Side-chain requirements of a minibinder against DNA polymerase III subunit chi

The surface covered by the binder ran from the end of a helix bearing a tryptophan, through a loop bearing a phenylalanine, to a patch where a leucine lay among acidic residues. It belonged to DNA polymerase III subunit chi from Methylophilaceae, and the binder was a 63-residue miniprotein that met it with two helices.

Target sequence: MTRIEFFFNVSDKLQHALQLSAKALGKRRKLLIYAQSAAEAQRFQHLLWTQDAVSFHANCSSDDALAAETPLVVMWQEGALPHDDILVNLQAEQPLWFSRFTRLIEIVGVDEADKAAARQRYRFYRDRGYEIRSFDANGGALV

Starting binder sequence: QLSDEEIVEKLKKKEKSMLSEVYRKYGGNQNSSEFKLYKKLAIRNAKEIKKLIKYYEEQIKKQ

The predicted pose of the binder on its target:
Amino acid sequence: MTRIEFFFNVSDKLQHALQLSAKALGKRRKLLIYAQSAAEAQRFQHLLWTQDAVSFHANCSSDDALAAETPLVVMWQEGALPHDDILVNLQAEQPLWFSRFTRLIEIVGVDEADKAAARQRYRFYRDRGYEIRSFDANGGALV
Amino acid sequence: QLSDEEIVEKLKKKEKSMLSEVYRKYGGNQNSSEFKLYKKLAIRNAKEIKKLIKYYEEQIKKQ
Repeated sequence: MTRIEFFFNVSDKLQHALQLSAKALGKRRKLLIYAQSAAEAQRFQHLLWTQDAVSFHANCSSDDALAAETPLVVMWQEGALPHDDILVNLQAEQPLWFSRFTRLIEIVGVDEADKAAARQRYRFYRDRGYEIRSFDANGGALV
Repeated sequence: QLSDEEIVEKLKKKEKSMLSEVYRKYGGNQNSSEFKLYKKLAIRNAKEIKKLIKYYEEQIKKQ
């Protein structure tokens, strides 16, 4: 059953997603980043290329022929899922296929519209009996 | 925030270094699936980085 983690009080979601990616790749895990749009997916890839001059985090888009083999994949529209390890959701709504993954990571920003959308996703998962762990992005577990 | 010129400098550095990092980390066994995959991805990412460099260089010229 998918384990769900919420990171709250995140001031920069893409930077937080980059930090999660570096940690997961260092542990030889696979990530799918589900971006809100093609533009957001491109910004995430651009950050990967500019943030650390000496590290290469091998990545591709979800429509690439190498997606199933690639440890870090960026997706912005529904399609074939490259793997089933870790999903990072950047969308406002829960992805209906999230249960295909061992772990789902939700990121909650600081603005009220984002918090309101995240409360709806949290209730959706809680009402369906999923185990949820919550973290403060700056201070560790909340519960 | 990075200027367009700073972005181009970082992208050129990343483009130049990706393949050498793949050889440094995985080149001990060039028959491995991991080496072959990362080499392909470094080449593909470098191609996309080149397109992005051209885009920012054009934006700098328009200023």

All structures and binding effects described here were computed, so each is a prediction and none a measurement. In the starting model, binder helix 1 followed the target from Trp49 to Phe56, while helix 2 contacted both of these aromatic residues and extended over Ala58, Asn59 and Leu66. Each trial applied one or more swaps to the best design so far, termed the incumbent, and was judged against it.

(1) The swap p.Asn45Val was predicted to destabilize the complex. Binder Asn45, on helix 2, had hydrogen-bonded to target Trp49 and Asn59 and rested against Phe56. The valine side chain cannot form such bonds, which probably explains why the variant could not be placed reliably on the target. The starting design was retained.

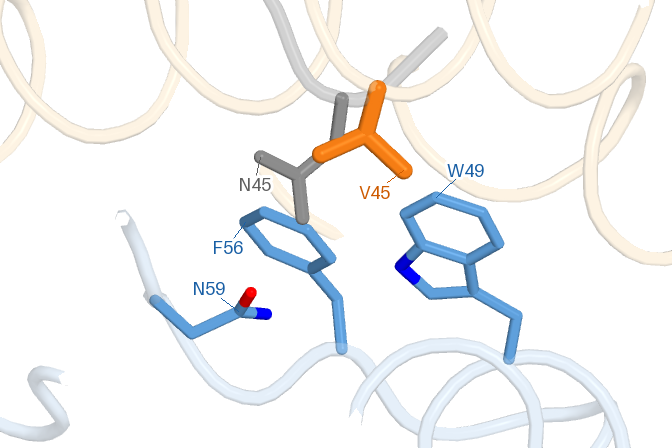
The p.Asn45Val swap, with the old side chain in gray, the new in orange, and target Trp49, Phe56 and Asn59 in blue. These views use one predicted model apiece and draw its polar contacts as dashes; only those that persist from model to model count as bonds in the text.

(2) With p.Lys13Phe + p.Leu41Trp + p.Asn45Val, predicted binding was weaker, and the set was discarded. Binder Lys13 had touched target Ala53, and Leu41 had lain against target Ala58, Leu66 and Thr70. No dependable model of the complex emerged. Because the valine had been unfavorable alone, the effect of the two aromatic swaps remained unknown.

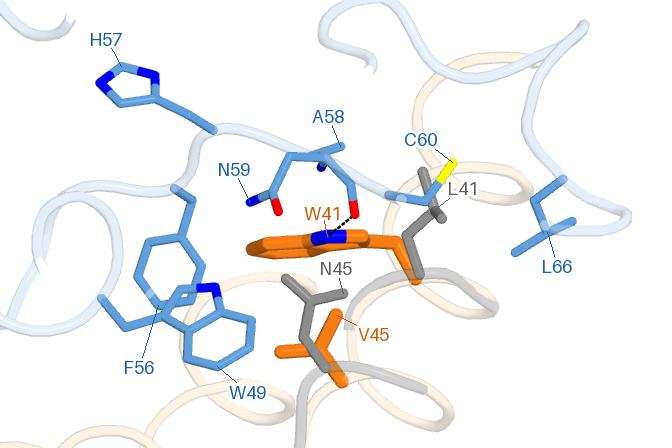
The p.Leu41Trp and p.Asn45Val swaps among target Trp49, Phe56, Ala58, Asn59 and Leu66.

(3) The pair p.Lys14Gln + p.Leu41Ile was predicted to be tolerated, but did not displace the incumbent. On helix 1, Gln14 preserved the lysine's packing against target Trp49 and Ala53 and its hydrogen bond to the Ser55 backbone, though not the bond to Asp52. Binder Ile41 no longer reached target Leu66, and binder Glu21 lost its bond to the target Phe56 backbone. Either these contacts mattered little or the swaps offset each other.

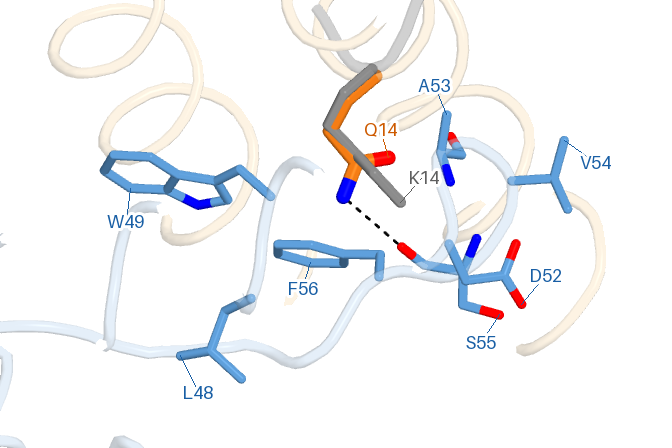
The p.Lys14Gln swap beside target Trp49, Asp52, Ala53 and Ser55.

(4) The combination p.Lys13Leu + p.Glu21Asp + p.Tyr26Leu gave a better predicted binder, which became the incumbent. All three swaps lay on helix 1. Leu13 still met target Ala53, Asp21 reproduced the glutamate's contacts with target Ser55 and Phe56, and position 26 made no lasting contact in either form. Elsewhere, binder Leu11 gained packing against target Trp49, and binder Lys25 a hydrogen bond to target Ser55. A nonpolar partner for the alanine and a shorter acid may have seated the helix more closely, although no swap could be credited individually.

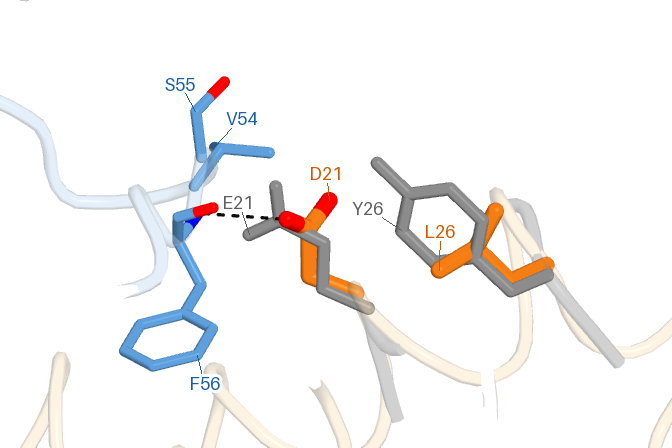
The p.Glu21Asp and p.Tyr26Leu swaps, shown with target Val54, Ser55 and Phe56.

(5) Predicted binding was far weaker after p.Val22Leu + p.Leu37Asn, and neither swap was kept. Binder Val22 had contacted target Phe56, while Leu37, on helix 2, had covered target Leu66 and Glu69. The variant had no well-defined binding position. Crowding of the phenylalanine and a polar amide beside the target leucine were both plausible causes.

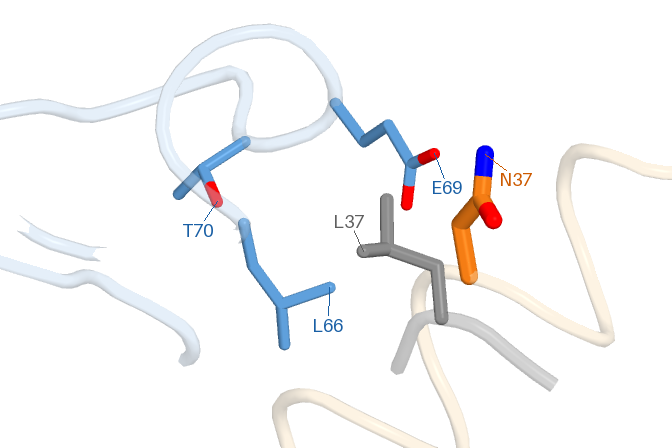
The p.Leu37Asn swap near target Leu66, Glu69 and Thr70.

(6) The set p.Lys14Arg + p.Met18Ile + p.Leu52Glu was predicted to be severely damaging and was rejected. All three binder positions had adjoined the target's aromatic residues: Lys14 at Trp49, Met18 at Phe56, and Leu52 at His46 and Trp49. The new contacts could not be modelled with confidence. A larger cation, a branched side chain in place of flexible methionine, or a charge at a nonpolar contact could each have been responsible.

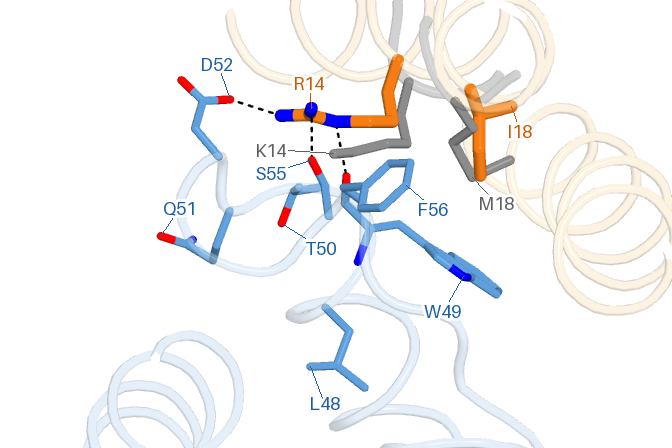
The p.Lys14Arg and p.Met18Ile swaps with target Trp49, Asp52, Ser55 and Phe56.

(7) Alone, p.Lys14Arg was predicted to destabilize the complex greatly, so the lysine stayed. Arginine still lay against target Trp49, but bonded to the backbone of Trp49, Gln51 and Ser55, whereas lysine had bonded to Asp52 and Ser55. Binder Ser17 and Asp21 lost their hydrogen bonds to the backbone of target Ala53 and Phe56, respectively. The broad guanidinium group apparently made its own bonds at the expense of the fit between helix 1 and the loop.

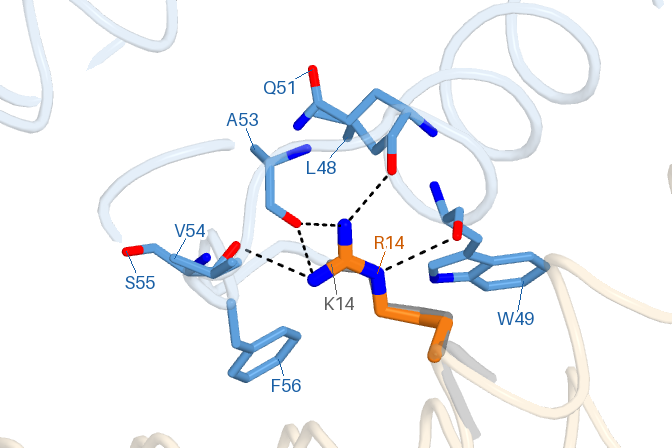
The p.Lys14Arg swap among target Trp49, Gln51, Ala53, Ser55 and Phe56.

(8) The variant p.Lys10Ala + p.Leu52Ile was a much poorer predicted binder and was dropped. Binder Lys10 had leaned on target Thr50, and Leu52 on target His46 and Trp49, but the variant's placement was uncertain. Alanine may have been too short to maintain the first contact, or isoleucine, which branches nearer the backbone, ill-shaped for the second.

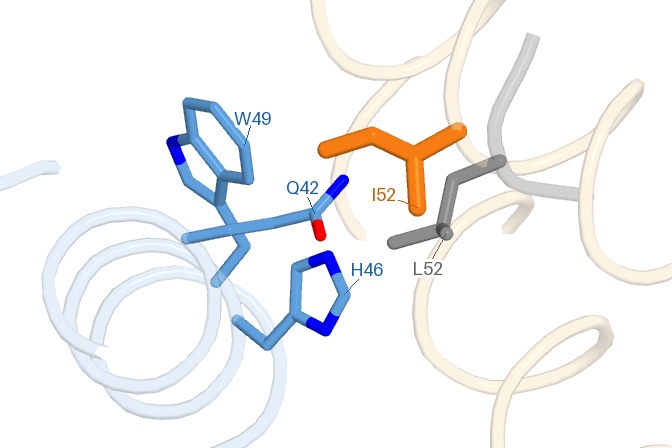
The p.Leu52Ile swap with target Gln42, His46 and Trp49.

(9) The swap p.Asn45Gln was predicted to stabilize the complex and was carried forward. Binder Gln45 kept the hydrogen bonds to target Trp49 and Asn59, including that to the Asn59 backbone. Binder Tyr38 gained contact with target Phe56, while binder Leu41 and Arg44 lost contact with target Thr70 and Leu66, respectively. Together with the valine result, this suggested that the site favored an amide. The extra methylene may have eased the bonding geometry, but the contacts alone did not explain the gain.

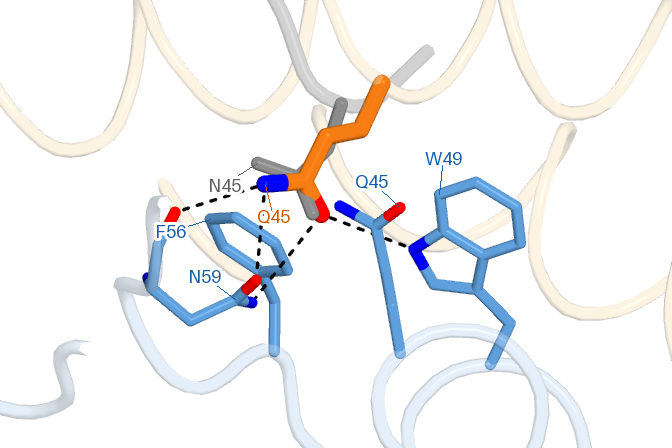
The binder's p.Asn45Gln swap beside target Trp49, Phe56 and Asn59.

(10) Predicted binding was essentially unchanged by p.Arg24Glu, and the incumbent stood. Arg24, on binder helix 1, had only grazed target Val54, and glutamate made no persistent contact. The position was presumably too peripheral for a charge reversal to matter.

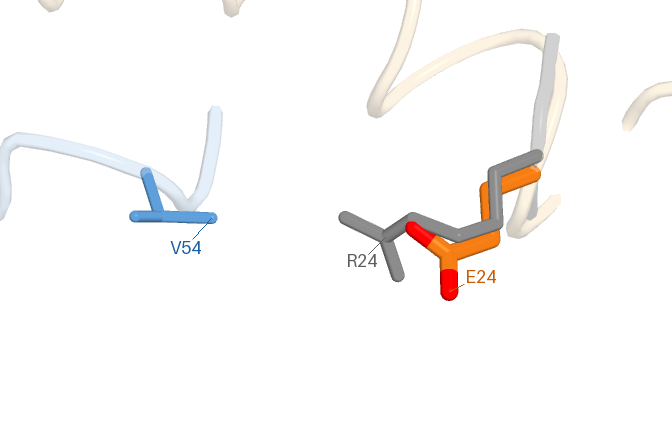
The p.Arg24Glu swap and target Val54.

(11) Together, p.Asp21Lys + p.Tyr38Ala + p.Leu52Tyr were predicted to be highly damaging and were not adopted. Binder Asp21 had bonded to the target Phe56 backbone, Tyr38 had covered target Phe56 and Ala58, and Leu52 had adjoined target His46 and Trp49. The variant yielded no credible bound arrangement. It removed a hydrogen-bond acceptor, deleted one ring and added another, and the costs of these changes could not be separated.

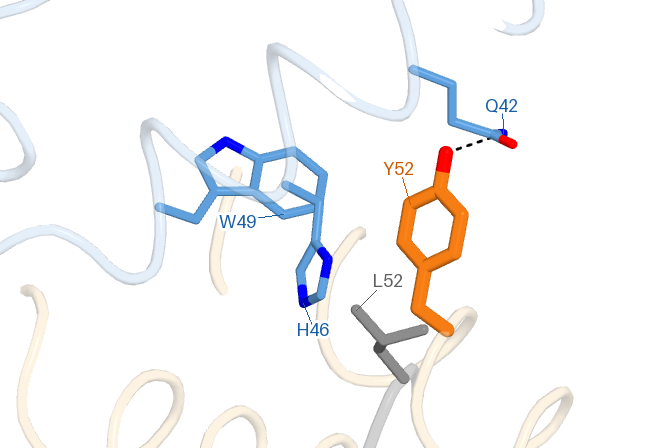
The p.Leu52Tyr swap near target Gln42, His46 and Trp49.

(12) With p.Lys14Gln + p.Ser20Lys, predicted binding was stronger, and the variant became the incumbent. Gln14 gave up the bond to the target Asp52 backbone, kept that to Ser55, and packed against Ala53 as well as Trp49. Binder Leu13 and Ser17 both gained contact with target Val54, although binder Lys25 lost its bond to Ser55. Position 20 had no stable target contact before or after. The compact, neutral glutamine may have let the loop settle against helix 1, but it had brought no net gain alongside p.Leu41Ile, and a contribution from Lys20 could not be excluded.

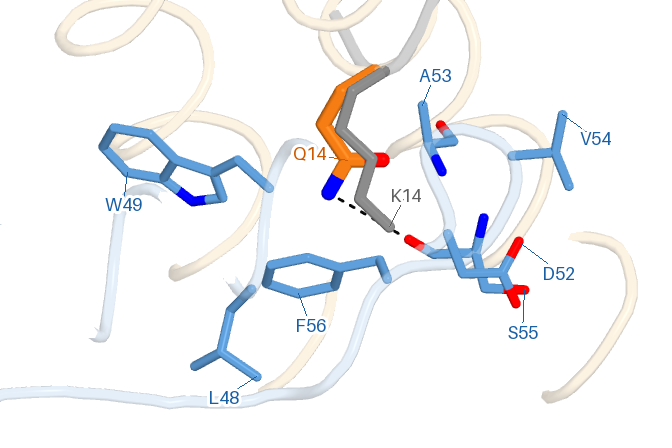
The p.Lys14Gln swap with target Trp49, Asp52, Ala53, Val54 and Ser55.

(13) The swap p.Arg44His produced a poorer predicted binder, and arginine was retained. On helix 2, Arg44 had formed a salt bridge with target Asp64. Histidine substituted a hydrogen bond and packed against Asp64 and Leu66, but binder Gln45 lost its bonds to the side chains of target Trp49 and Asn59. The shorter, largely uncharged residue may have shifted the helix, at a cost that a new salt bridge from binder Lys40 to target Glu69 did not repay.

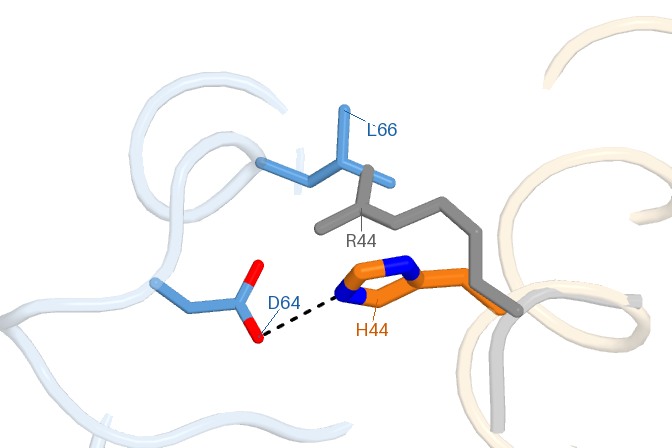
The p.Arg44His swap with target Asp64 and Leu66, the old binder being superposed on the new pose.

(14) The swap p.Gln14Gly was predicted to destabilize the complex and was rejected. Glycine merely brushed target Ala53, forfeiting the glutamine's packing against Trp49 and its bond to the Ser55 backbone. Binder Lys25 regained its bond to target Ser55, but this apparently could not make up for the missing side chain. The low helix propensity of glycine may also have contributed.

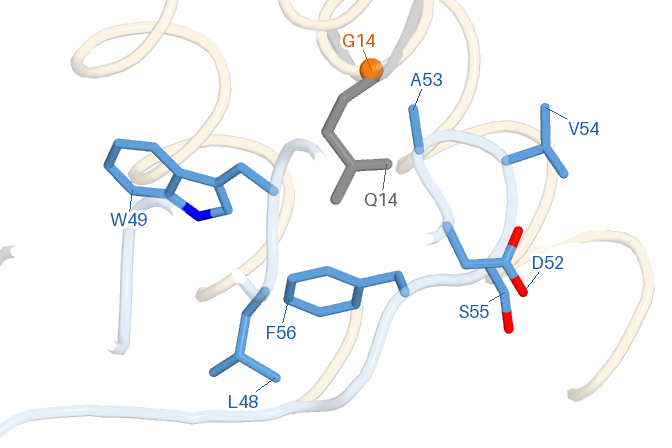
The p.Gln14Gly swap beside target Trp49, Ala53 and Ser55.

(15) After p.Leu37Lys + p.Leu41Thr, predicted binding was much weaker, so both leucines remained. They had jointly covered target Leu66, with binder Leu37 also reaching target Glu69 and binder Leu41 reaching target Phe56 and Ala58. The variant could not be positioned convincingly. Although lysine might in principle pair with Glu69, the result suggested that this patch needed nonpolar cover.

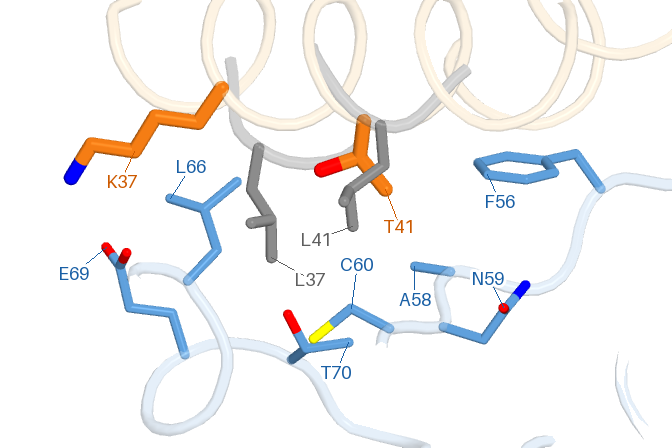
The p.Leu37Lys and p.Leu41Thr swaps, superposed on the earlier design's pose, with target Phe56, Ala58, Leu66 and Glu69.

(16) The swap p.Glu34Asn was predicted to be neutral and was not carried forward. It removed a salt bridge between binder helix 2 and target Arg28 and put no steady contact in its place. This ion pair probably contributed little, as is common when water competes for both charges.

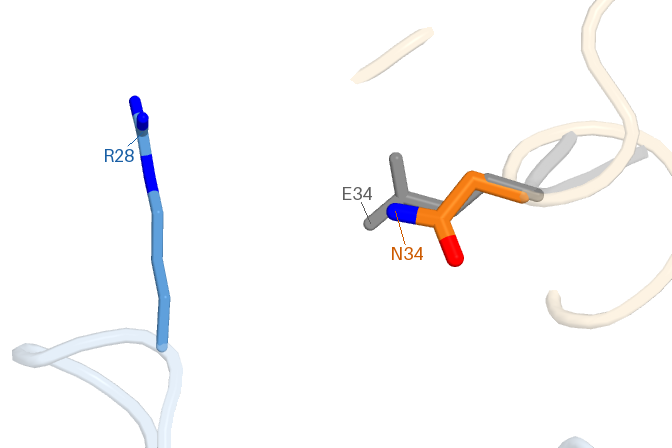
The p.Glu34Asn swap and target Arg28.

(17) The variant p.Ser17Ala was about as good a predicted binder as the incumbent, which was kept. Alanine lay against target Val54 just as serine had, implying that the hydroxyl was dispensable at this helix 1 position.

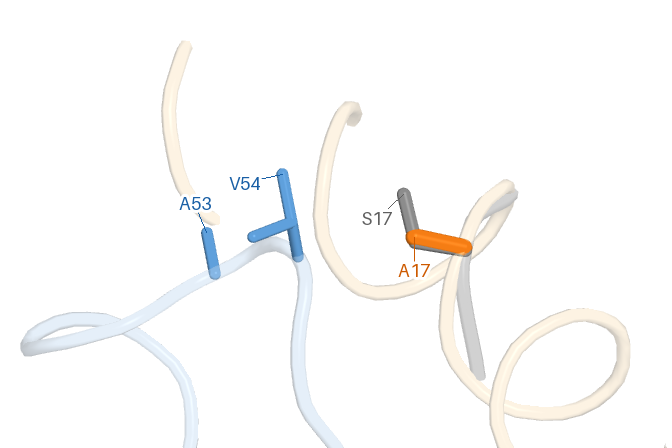
The p.Ser17Ala swap near target Ala53 and Val54.

(18) The pair p.Leu37Val + p.Tyr38Trp was predicted to be tolerated without benefit, leaving the incumbent in place. Val37 kept contact with target Glu69 but lost Leu66, while Trp38 extended from target Ala58 to Pro71. Binder Gln14 and Lys25 also gained hydrogen bonds to the target loop backbone. These additions may have balanced the loss at Leu66, or each change may simply have been minor.

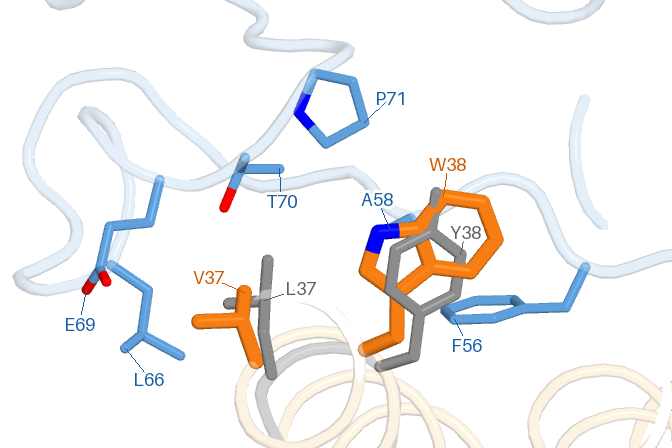
The p.Leu37Val and p.Tyr38Trp swaps among target Ala58, Leu66, Glu69 and Pro71.

The best design overall was that of trial 12, which carried p.Lys13Leu + p.Lys14Gln + p.Ser20Lys + p.Glu21Asp + p.Tyr26Leu + p.Asn45Gln. Its predicted binding was far stronger than that of the starting design, and its interface was modelled with confidence.

Final binder sequence: QLSDEEIVEKLKLQEKSMLKDVYRKLGGNQNSSEFKLYKKLAIRQAKEIKKLIKYYEEQIKKQ

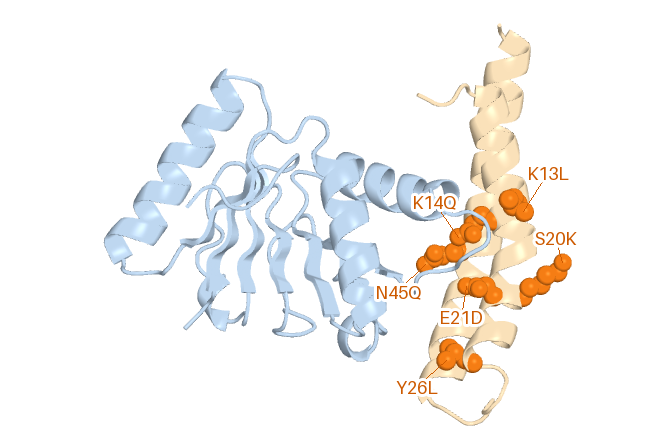
The whole final complex, with the target in pale blue, the binder in pale orange, and side chains that differ from the start as orange spheres.

Taken together, the predictions favored a binder that surrounded target Trp49 and Phe56 with nonpolar side chains and anchored itself with a few closely fitted polar ones. Binder Leu11, Ile49 and Leu52 covered the tryptophan, and Met18, Val22, Leu41 and Ala42 the phenylalanine. The preferred anchors were an amide at position 45, best as glutamine, for target Trp49 and Asn59; glutamine or lysine at 14 and an acid at 21 for the loop backbone; and arginine at 44 for target Asp64. Aliphatic residues at 37 and 41 suited the patch around target Leu66, and the best design placed leucine at 13 against target Ala53 and Val54. Binder positions 17, 24 and 34 each accepted the swap tried. The predictions argued directly against valine at 45, arginine or glycine at 14, and histidine at 44. Less certainly, since the evidence came from combined swaps, they also disfavored polar residues at 37 and 41, a positive charge at 21, loss of the ring at 38, and replacement of Leu52.